# Designing a minibinder for a stress-response A/B barrel protein

The target is a stress-response A/B barrel domain-containing protein from the Bacteroidota/Chlorobiota group.

Target sequence: MLKHIVMFKLKEDYQGKDKSSLAKEIKEALEKLPSLIPQIKHYEVGINQLDDPRAYDIVLVSAFENKDELEIYRNHSAHKKTLEFILERALDAKVVDYFI

Starting binder: NGEEEAREALNEMIMEEGLPLVVRVARRALRYGMSEREAAEDAFRTAMMYIRLLVDDERAEREFERRAKKAAKRTVRDWRRHPGEHGGANQNQ

Computed backbone of the complex, before any changes:
Amino acid sequence: MLKHIVMFKLKEDYQGKDKSSLAKEIKEALEKLPSLIPQIKHYEVGINQLDDPRAYDIVLVSAFENKDELEIYRNHSAHKKTLEFILERALDAKVVDYFI
Amino acid sequence: NGEEEAREALNEMIMEEGLPLVVRVARRALRYGMSEREAAEDAFRTAMMYIRLLVDDERAEREFERRAKKAAKRTVRDWRRHPGEHGGANQNQ
């Protein structure tokens, strides 16, 4: 199993929507992907709920069988479309990948 | 060396997908009323995050960075020269 964890820091606002609304939109968009991309073995989206100036705003915790399956997900058109949506609303993204 | 050629072709395809993203983000930011500098910076940042998440190749990333900077500058220059074509609600620039 390969864990793929991504954290996003969001803009304070984007086109009149506040950060809380952006996080909800991103979560909804990400949660559509497991039904479209069979390589996804685990897929959890969390929105930061604690008041901490160091915290990022949203996290994806996902799992894939191996690196090849992660690559299929990464290059899937639905994923890339969702990624564009997220990144228009984001200031930064960080990734951690590890095997279990 | 078919594996290396396949990887290079994939990287080029991803870079070609990323350049229109620069244009779209910059134009959207300008239409919303951001300054030329802010719009270019926002578009560049967005596109670089996209490439870094999809491409694991330092050479490809540097080439994209060069292309993205040019695309961002061209987009804001073209916006300035053709203000009537944008239909924008705000023309602060």
């Amino acid at each position: 199993m390969l864990k793929h964890i991504v954290m996003f820091k969001l803009k304070e606002d984007y086109q009149g929507k506040d950060k809380s609304s952006l996080a909800k939109e991103i979560k909804e968009a990400l949660e559509k992907l497991p039904s479209l991309i069979p390589q996804i073995k685990h897929y959890e989206v969390g929105i930061n709920q604690l008041d901490d100036p160091r915290a990022y705003d949203i996290v994806l915790v996902s799992a894939f069988e191996n690196k090849d399956e992660l690559e299929i997900y990464r290059n899937h058109s639905a994923h890339k479309k969702t990624l564009e949506f997220i990144l228009e609303r984001a200031l930064d993204a960080k990734v951690v990948d590890y095997f279990i | 060396n078919g594996e290396e050629e396949a990887r290079e072709a994939l990287n080029e395809m991803i870079m070609e997908e990323g350049l229109p993203l620069v244009v779209r983000v910059a134009r959207r930011a300008l239409r919303y009323g951001m300054s030329e500098r802010e719009a270019a910076e926002d578009a560049f940042r967005t596109a670089m995050m996209y490439i870094r998440l999809l491409v694991d190749d330092e050479r490809a990333e540097r080439e994209f960075e060069r292309r993205a900077k040019k695309a961002a500058k061209r987009t804001v220059r073209d916006w300035r020269r053709h203000p009537g074509e944008h239909g924008g609600a705000n023309q602060n620039q």

Every structure and outcome here is a computational prediction, judged at the interface rather than measured.

## Helix 2 and the target's leucines

The variant with R45->W and M49->V, both on binder helix 2, is worth a look, because it impairs predicted binding. R45 lies against the target's L91, despite the like charge of nearby K11, whereas tryptophan finds no stable partner. M49 spans the target's L87, A90, L91 and D92, and the shorter valine misses A90. Lost packing probably outweighs any relief from repulsion. The parent sequence, meaning the best design so far, remains the starting binder.

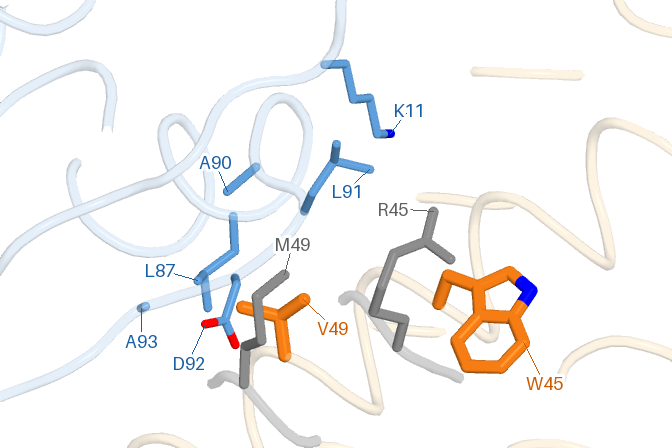
M49->V and R45->W near target K11, L87 and L91, with old side chains gray, new ones orange and target residues blue. These views use one predicted model apiece and draw its polar contacts as dashes; the text goes by what most predictions agree on, which may be fewer bonds.

With T46->R and L54->W in place on helix 2, predicted binding falls steeply. In the parent, T46 sits against the target's L87 and E88, and L54 against R74, K80 and L83. The variant yields no reliable docking, so I can only suspect that these much larger side chains crowd the interface.

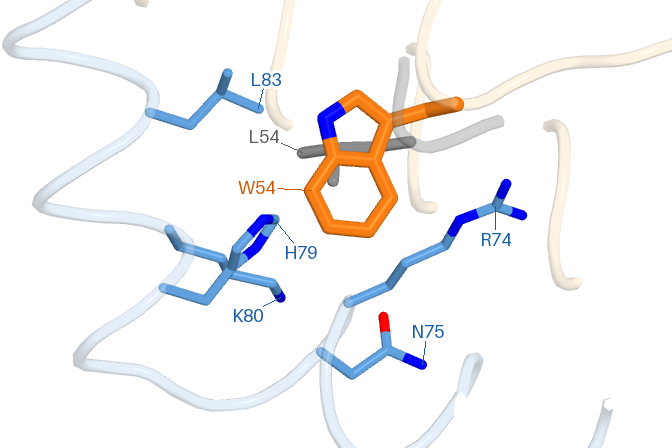
L54->W beside target R74, K80 and L83.

Think of V25->R with Y50->I as a major downgrade to predicted binding. V25, on helix 1, touches the target's E88, while Y50, on helix 2, covers L83, E84 and L87. An arginine near E88 sounds attractive, but the complex can no longer be modelled with confidence. Either the long charged chain or the loss of the broad ring could be responsible.

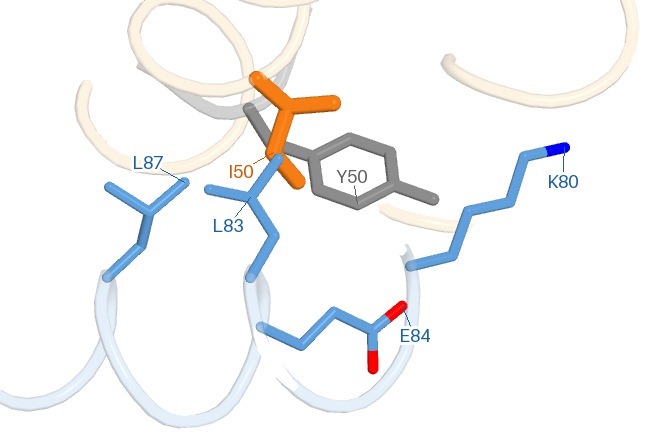
Y50->I beside target L83, E84 and L87.

Basically, M49->W with Y50->M pushes predicted binding far downward. These neighbors flank the target's L87 in the parent, and the variant has no dependable binding position. Both remain hydrophobic, which suggests that the shape of the side chains matters here as well.

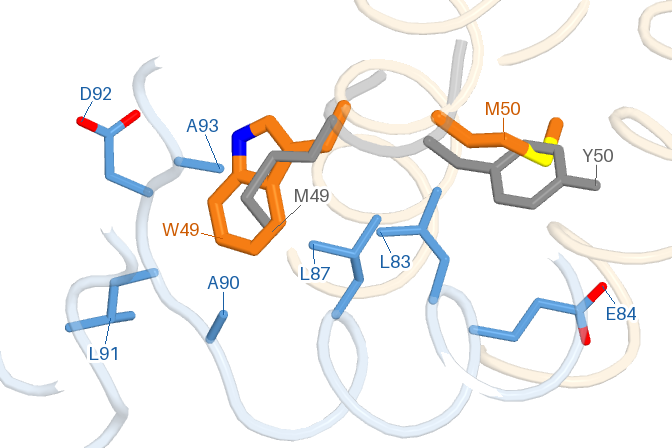
M49->W and Y50->M, laid onto the parent's pose, near target L83, L87 and L91.

## The charged and polar edges

Carrying E17->Q and L54->A, the binder is predicted to bind less well than the parent sequence. E17, on helix 1, forms a salt bridge with the target's K80, which the neutral glutamine only brushes. Alanine gives up the leucine's packing and just grazes R74. Binder L53 picks up the target's V95, but L10 loses N75, so this end of the interface seems to loosen overall.

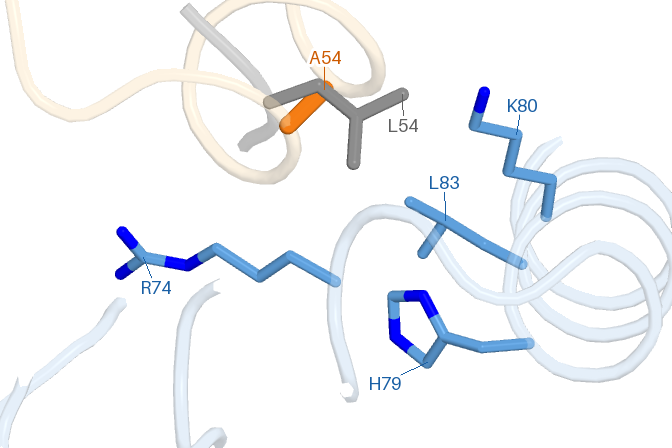
L54->A near target R74, K80 and L83.

I'd call R24->Q with R45->K a loser for predicted binding. Glutamine removes helix 1's salt bridge from R24 to the target's E84. Lysine keeps the positive charge at 45 but no longer rests on L91. Neither new side chain holds a lasting contact, which likely explains the drop.

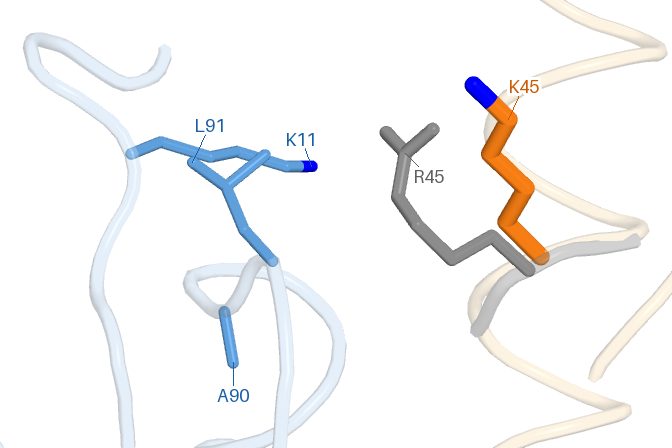
R45->K near target K11, A90 and L91.

Y32->I with D42->N deserves a look, as it impairs modelled binding. Both positions face a target loop. Isoleucine, on helix 1, still meets Q15 but cannot make the tyrosine's hydrogen bond to the G16 backbone. On helix 2, asparagine reduces the salt bridge with K11 to a hydrogen bond. The loop appears to reward specific polar chemistry beyond simple proximity.

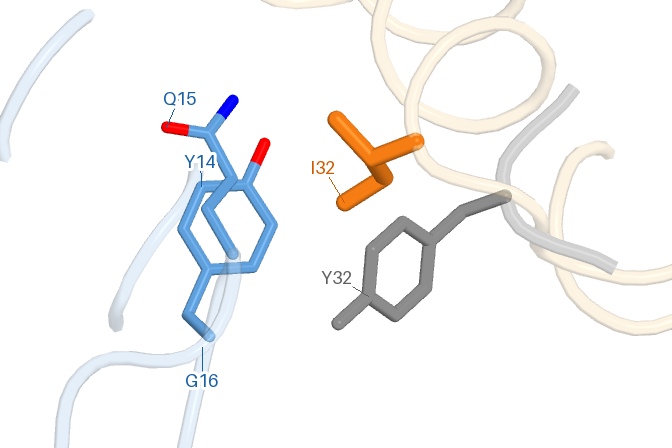
Y32->I beside target Y14, Q15 and G16.

## Around the target's E88 and L83

With R28->Y and L53->W in place, predicted binding drops sharply. R28, on helix 1, lies along the target's Q15 and pairs with E88. L53, on helix 2, nestles among L83, L87 and A93, where the target's helix meets its sheet. No convincing complex emerges. Tryptophan may be too large for that recess, though the arginine's charge disappears at the same time.

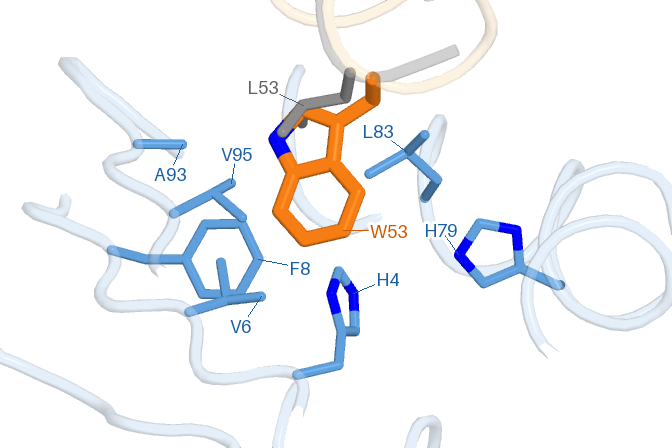
L53->W near target V6, F8, L83 and A93.

Think of Y50->H with L53->H as a severe downgrade to computed binding. Both original residues cover the target's L83 and L87, and with histidines there the binder's placement becomes uncertain. Polar rings are probably poor company for leucines, since burying them costs hydrogen bonds to water.

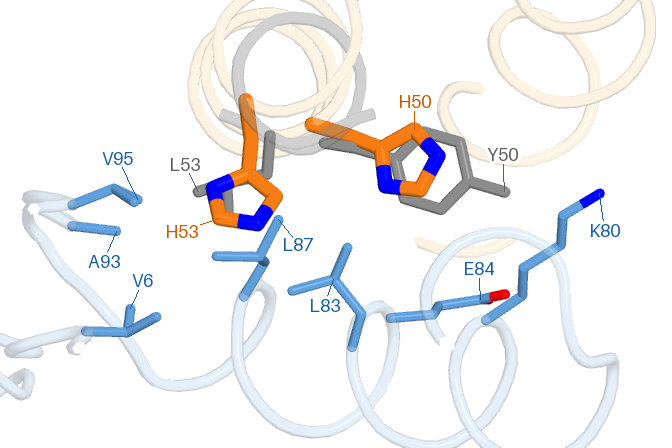
L53->H and Y50->H near target L83, L87 and A93.

Basically, R28->L with M49->I moves predicted binding almost nowhere. Leucine gives up the salt bridge to the target's E88 and only skims Y14 and Q15, but binder R24 now pairs with E88, perhaps compensating. Isoleucine keeps L87 and D92 while losing A90 and L91. Nearby packing thins too, so the contacts don't fully explain the tie. The parent sequence stays.

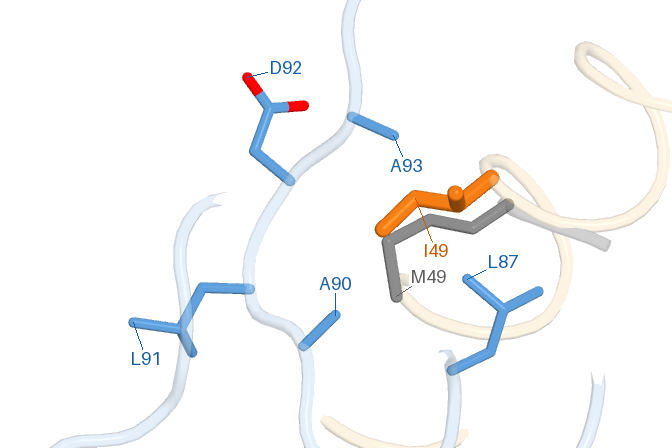
M49->I near target L87, L91 and D92.

Carrying R28->F and R45->K, the binder is essentially unchanged from the parent sequence in predicted binding. The phenylalanine settles against the target's Y14 and Q15, R24 again takes over E88, and K45 again lacks a stable partner. That hints that R24->Q caused the earlier loss alongside R45->K, although F28 could be masking a cost here. Neither mutation is kept.

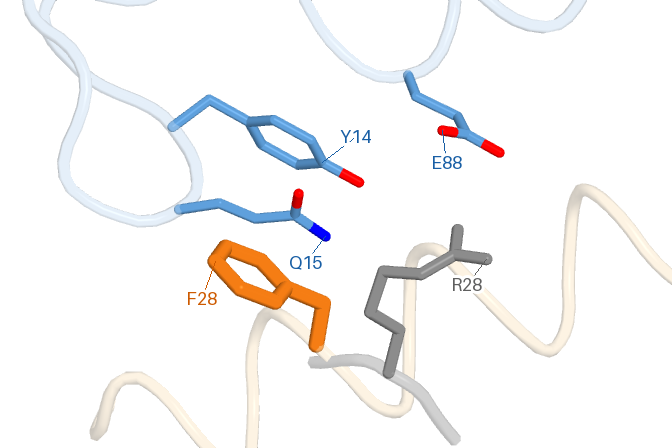
R28->F beside target Y14, Q15 and E88.

I'd call L21->A with L53->F a heavy loser for predicted binding. On helix 1, alanine hardly reaches the target's E84, where leucine had rested. Phenylalanine keeps L83 but trades L87 and A93 for V6 and V95. Binder L10, R45 and L54 also shed contacts, as though the larger ring, the smaller alanine or both had shifted the binder's seating.

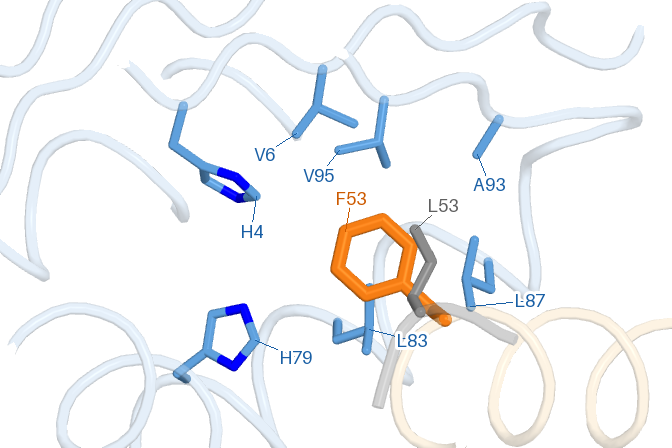
L53->F near target V6, L83, A93 and V95.

## Along the target's helix

E17->K with L54->K merits a look, because it weakens predicted binding. The charge reversal at 17 leaves a lysine just short of the target's K80, with the salt bridge gone. K54 still contacts L83 and hydrogen-bonds to the R74 backbone. Even so, adding positive charge beside the target's R74 and K80 is probably unfavorable.

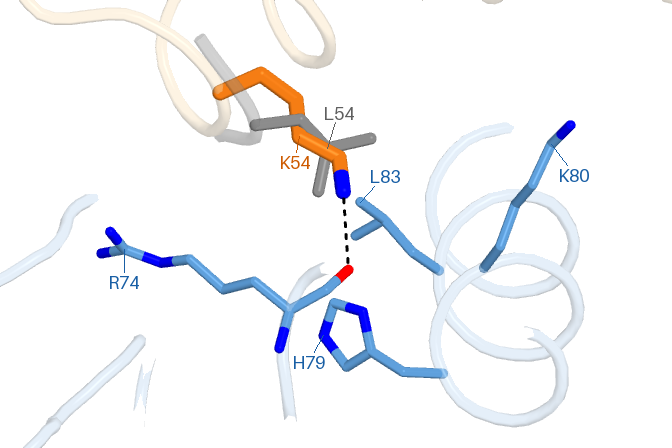
L54->K near target R74, K80 and L83.

With L21->F and T46->V in place, predicted binding rises. F21 extends across the target's E84 and E88, whose side chains have nonpolar stems that a ring can cover. Valine is about the size of threonine but has a methyl in place of the hydroxyl, and it stays against L87. Binder Y50 draws back from L83 and L87, and L54 from K80. I suspect a better nonpolar fit, but cannot credit either mutation alone. This variant becomes the parent sequence.

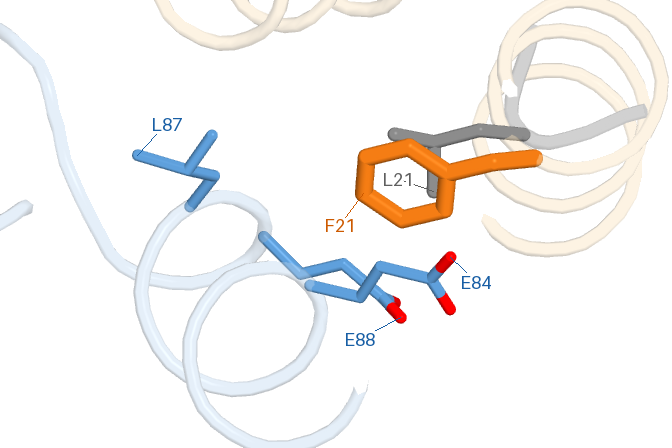
L21->F beside target E84, L87 and E88.

Think of Y32->F with L54->Y as a downgrade to predicted binding from this new parent. F32 keeps the target's Q15 but, lacking a hydroxyl, loses the hydrogen bond to G16. Y54 retains the leucine's contacts with R74 and L83 and adds a hydrogen bond to the R74 backbone. Either that fails to repay the loss at G16, or the larger ring has a cost of its own.

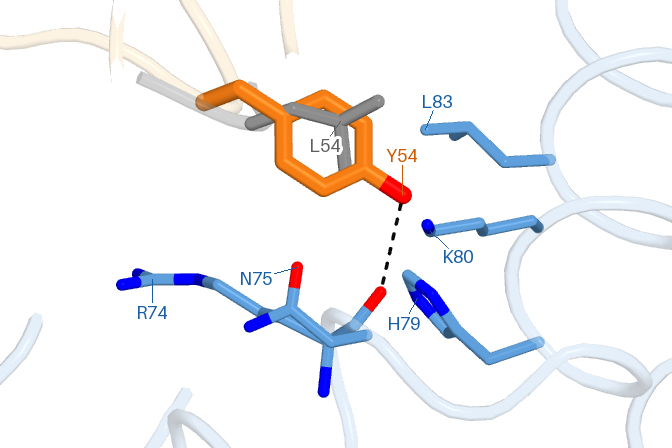
L54->Y near target R74, H79 and L83.

Basically, R28->K with G87->P pushes predicted binding upward. Lysine preserves the salt bridge to the target's E88, while binder V25 loses touch with that residue. Binder position 87 lies in a loop near the C-terminus and has no persistent target contact as glycine or proline. Proline may stiffen the loop, but the contacts don't explain the gain. Both mutations join the parent sequence.

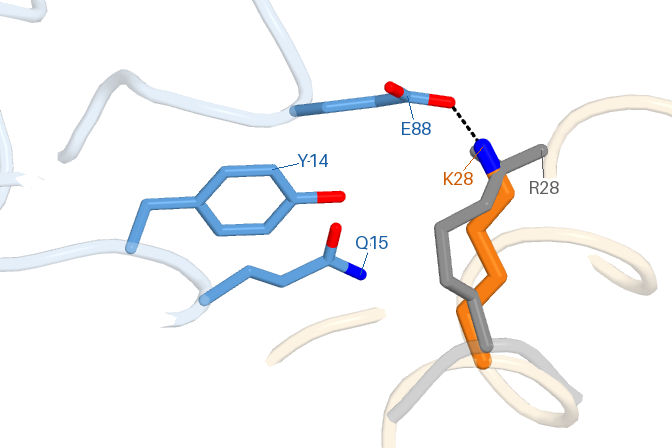
R28->K near target Y14, Q15 and E88.

Carrying Y50->L and L54->T, the binder is greatly impaired in predicted binding relative to the parent sequence. Leucine actually meets the target's L87 more fully than Y50, which by now only grazes it. But the small, polar threonine nearly loses L83, and binder F21 loses its contact with L87 in the parent. The tyrosine may also support neighboring side chains in ways its target contacts don't reveal. Both mutations are discarded.

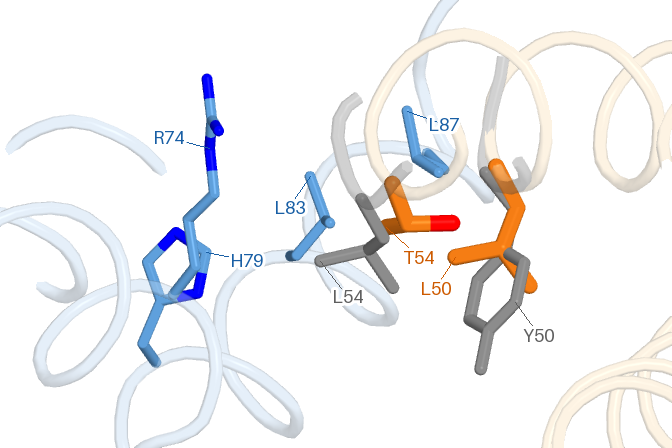
L54->T and Y50->L near target L83 and L87.

## The whole interface

The best design carries L21->F, R28->K, T46->V and G87->P. It is predicted to bind far better than the starting binder, with a confidently modelled interface.

Final binder: NGEEEAREALNEMIMEEGLPFVVRVARKALRYGMSEREAAEDAFRVAMMYIRLLVDDERAEREFERRAKKAAKRTVRDWRRHPGEHPGANQNQ

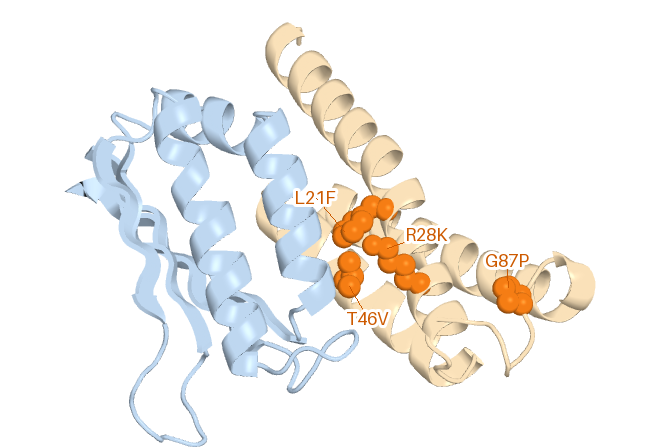
The final complex, with the target pale blue, the binder pale orange and the side chains changed from the start as orange spheres.

## What this target wants

The predictions favor a close-fitting nonpolar center over the target's L83, L87 and A90 to A93. The binder supplies F21 across E84, L87 and E88, V46 on L87, a flexible M49 reaching L91 and D92, and medium-sized leucines at 53 and 54 against L83. Y50 also seems worth keeping, since every variant replacing it fares much worse.

Around that center, the models favor complementary charges: binder E17 for target K80, R24 for E84, K28 for E88 and D42 for K11. Binder Y32 provides a hydroxyl for the G16 backbone. Position 28 looks the most forgiving, accepting leucine or phenylalanine in variants where R24 takes over E88.

The predictions argue against rings at binder position 53, against bulky, small or charged substitutes at 54, and against neutralizing the charges at 17, 24 and 42 or reversing the one at 17. Because the mutations come in pairs, these preferences for individual positions remain inferences.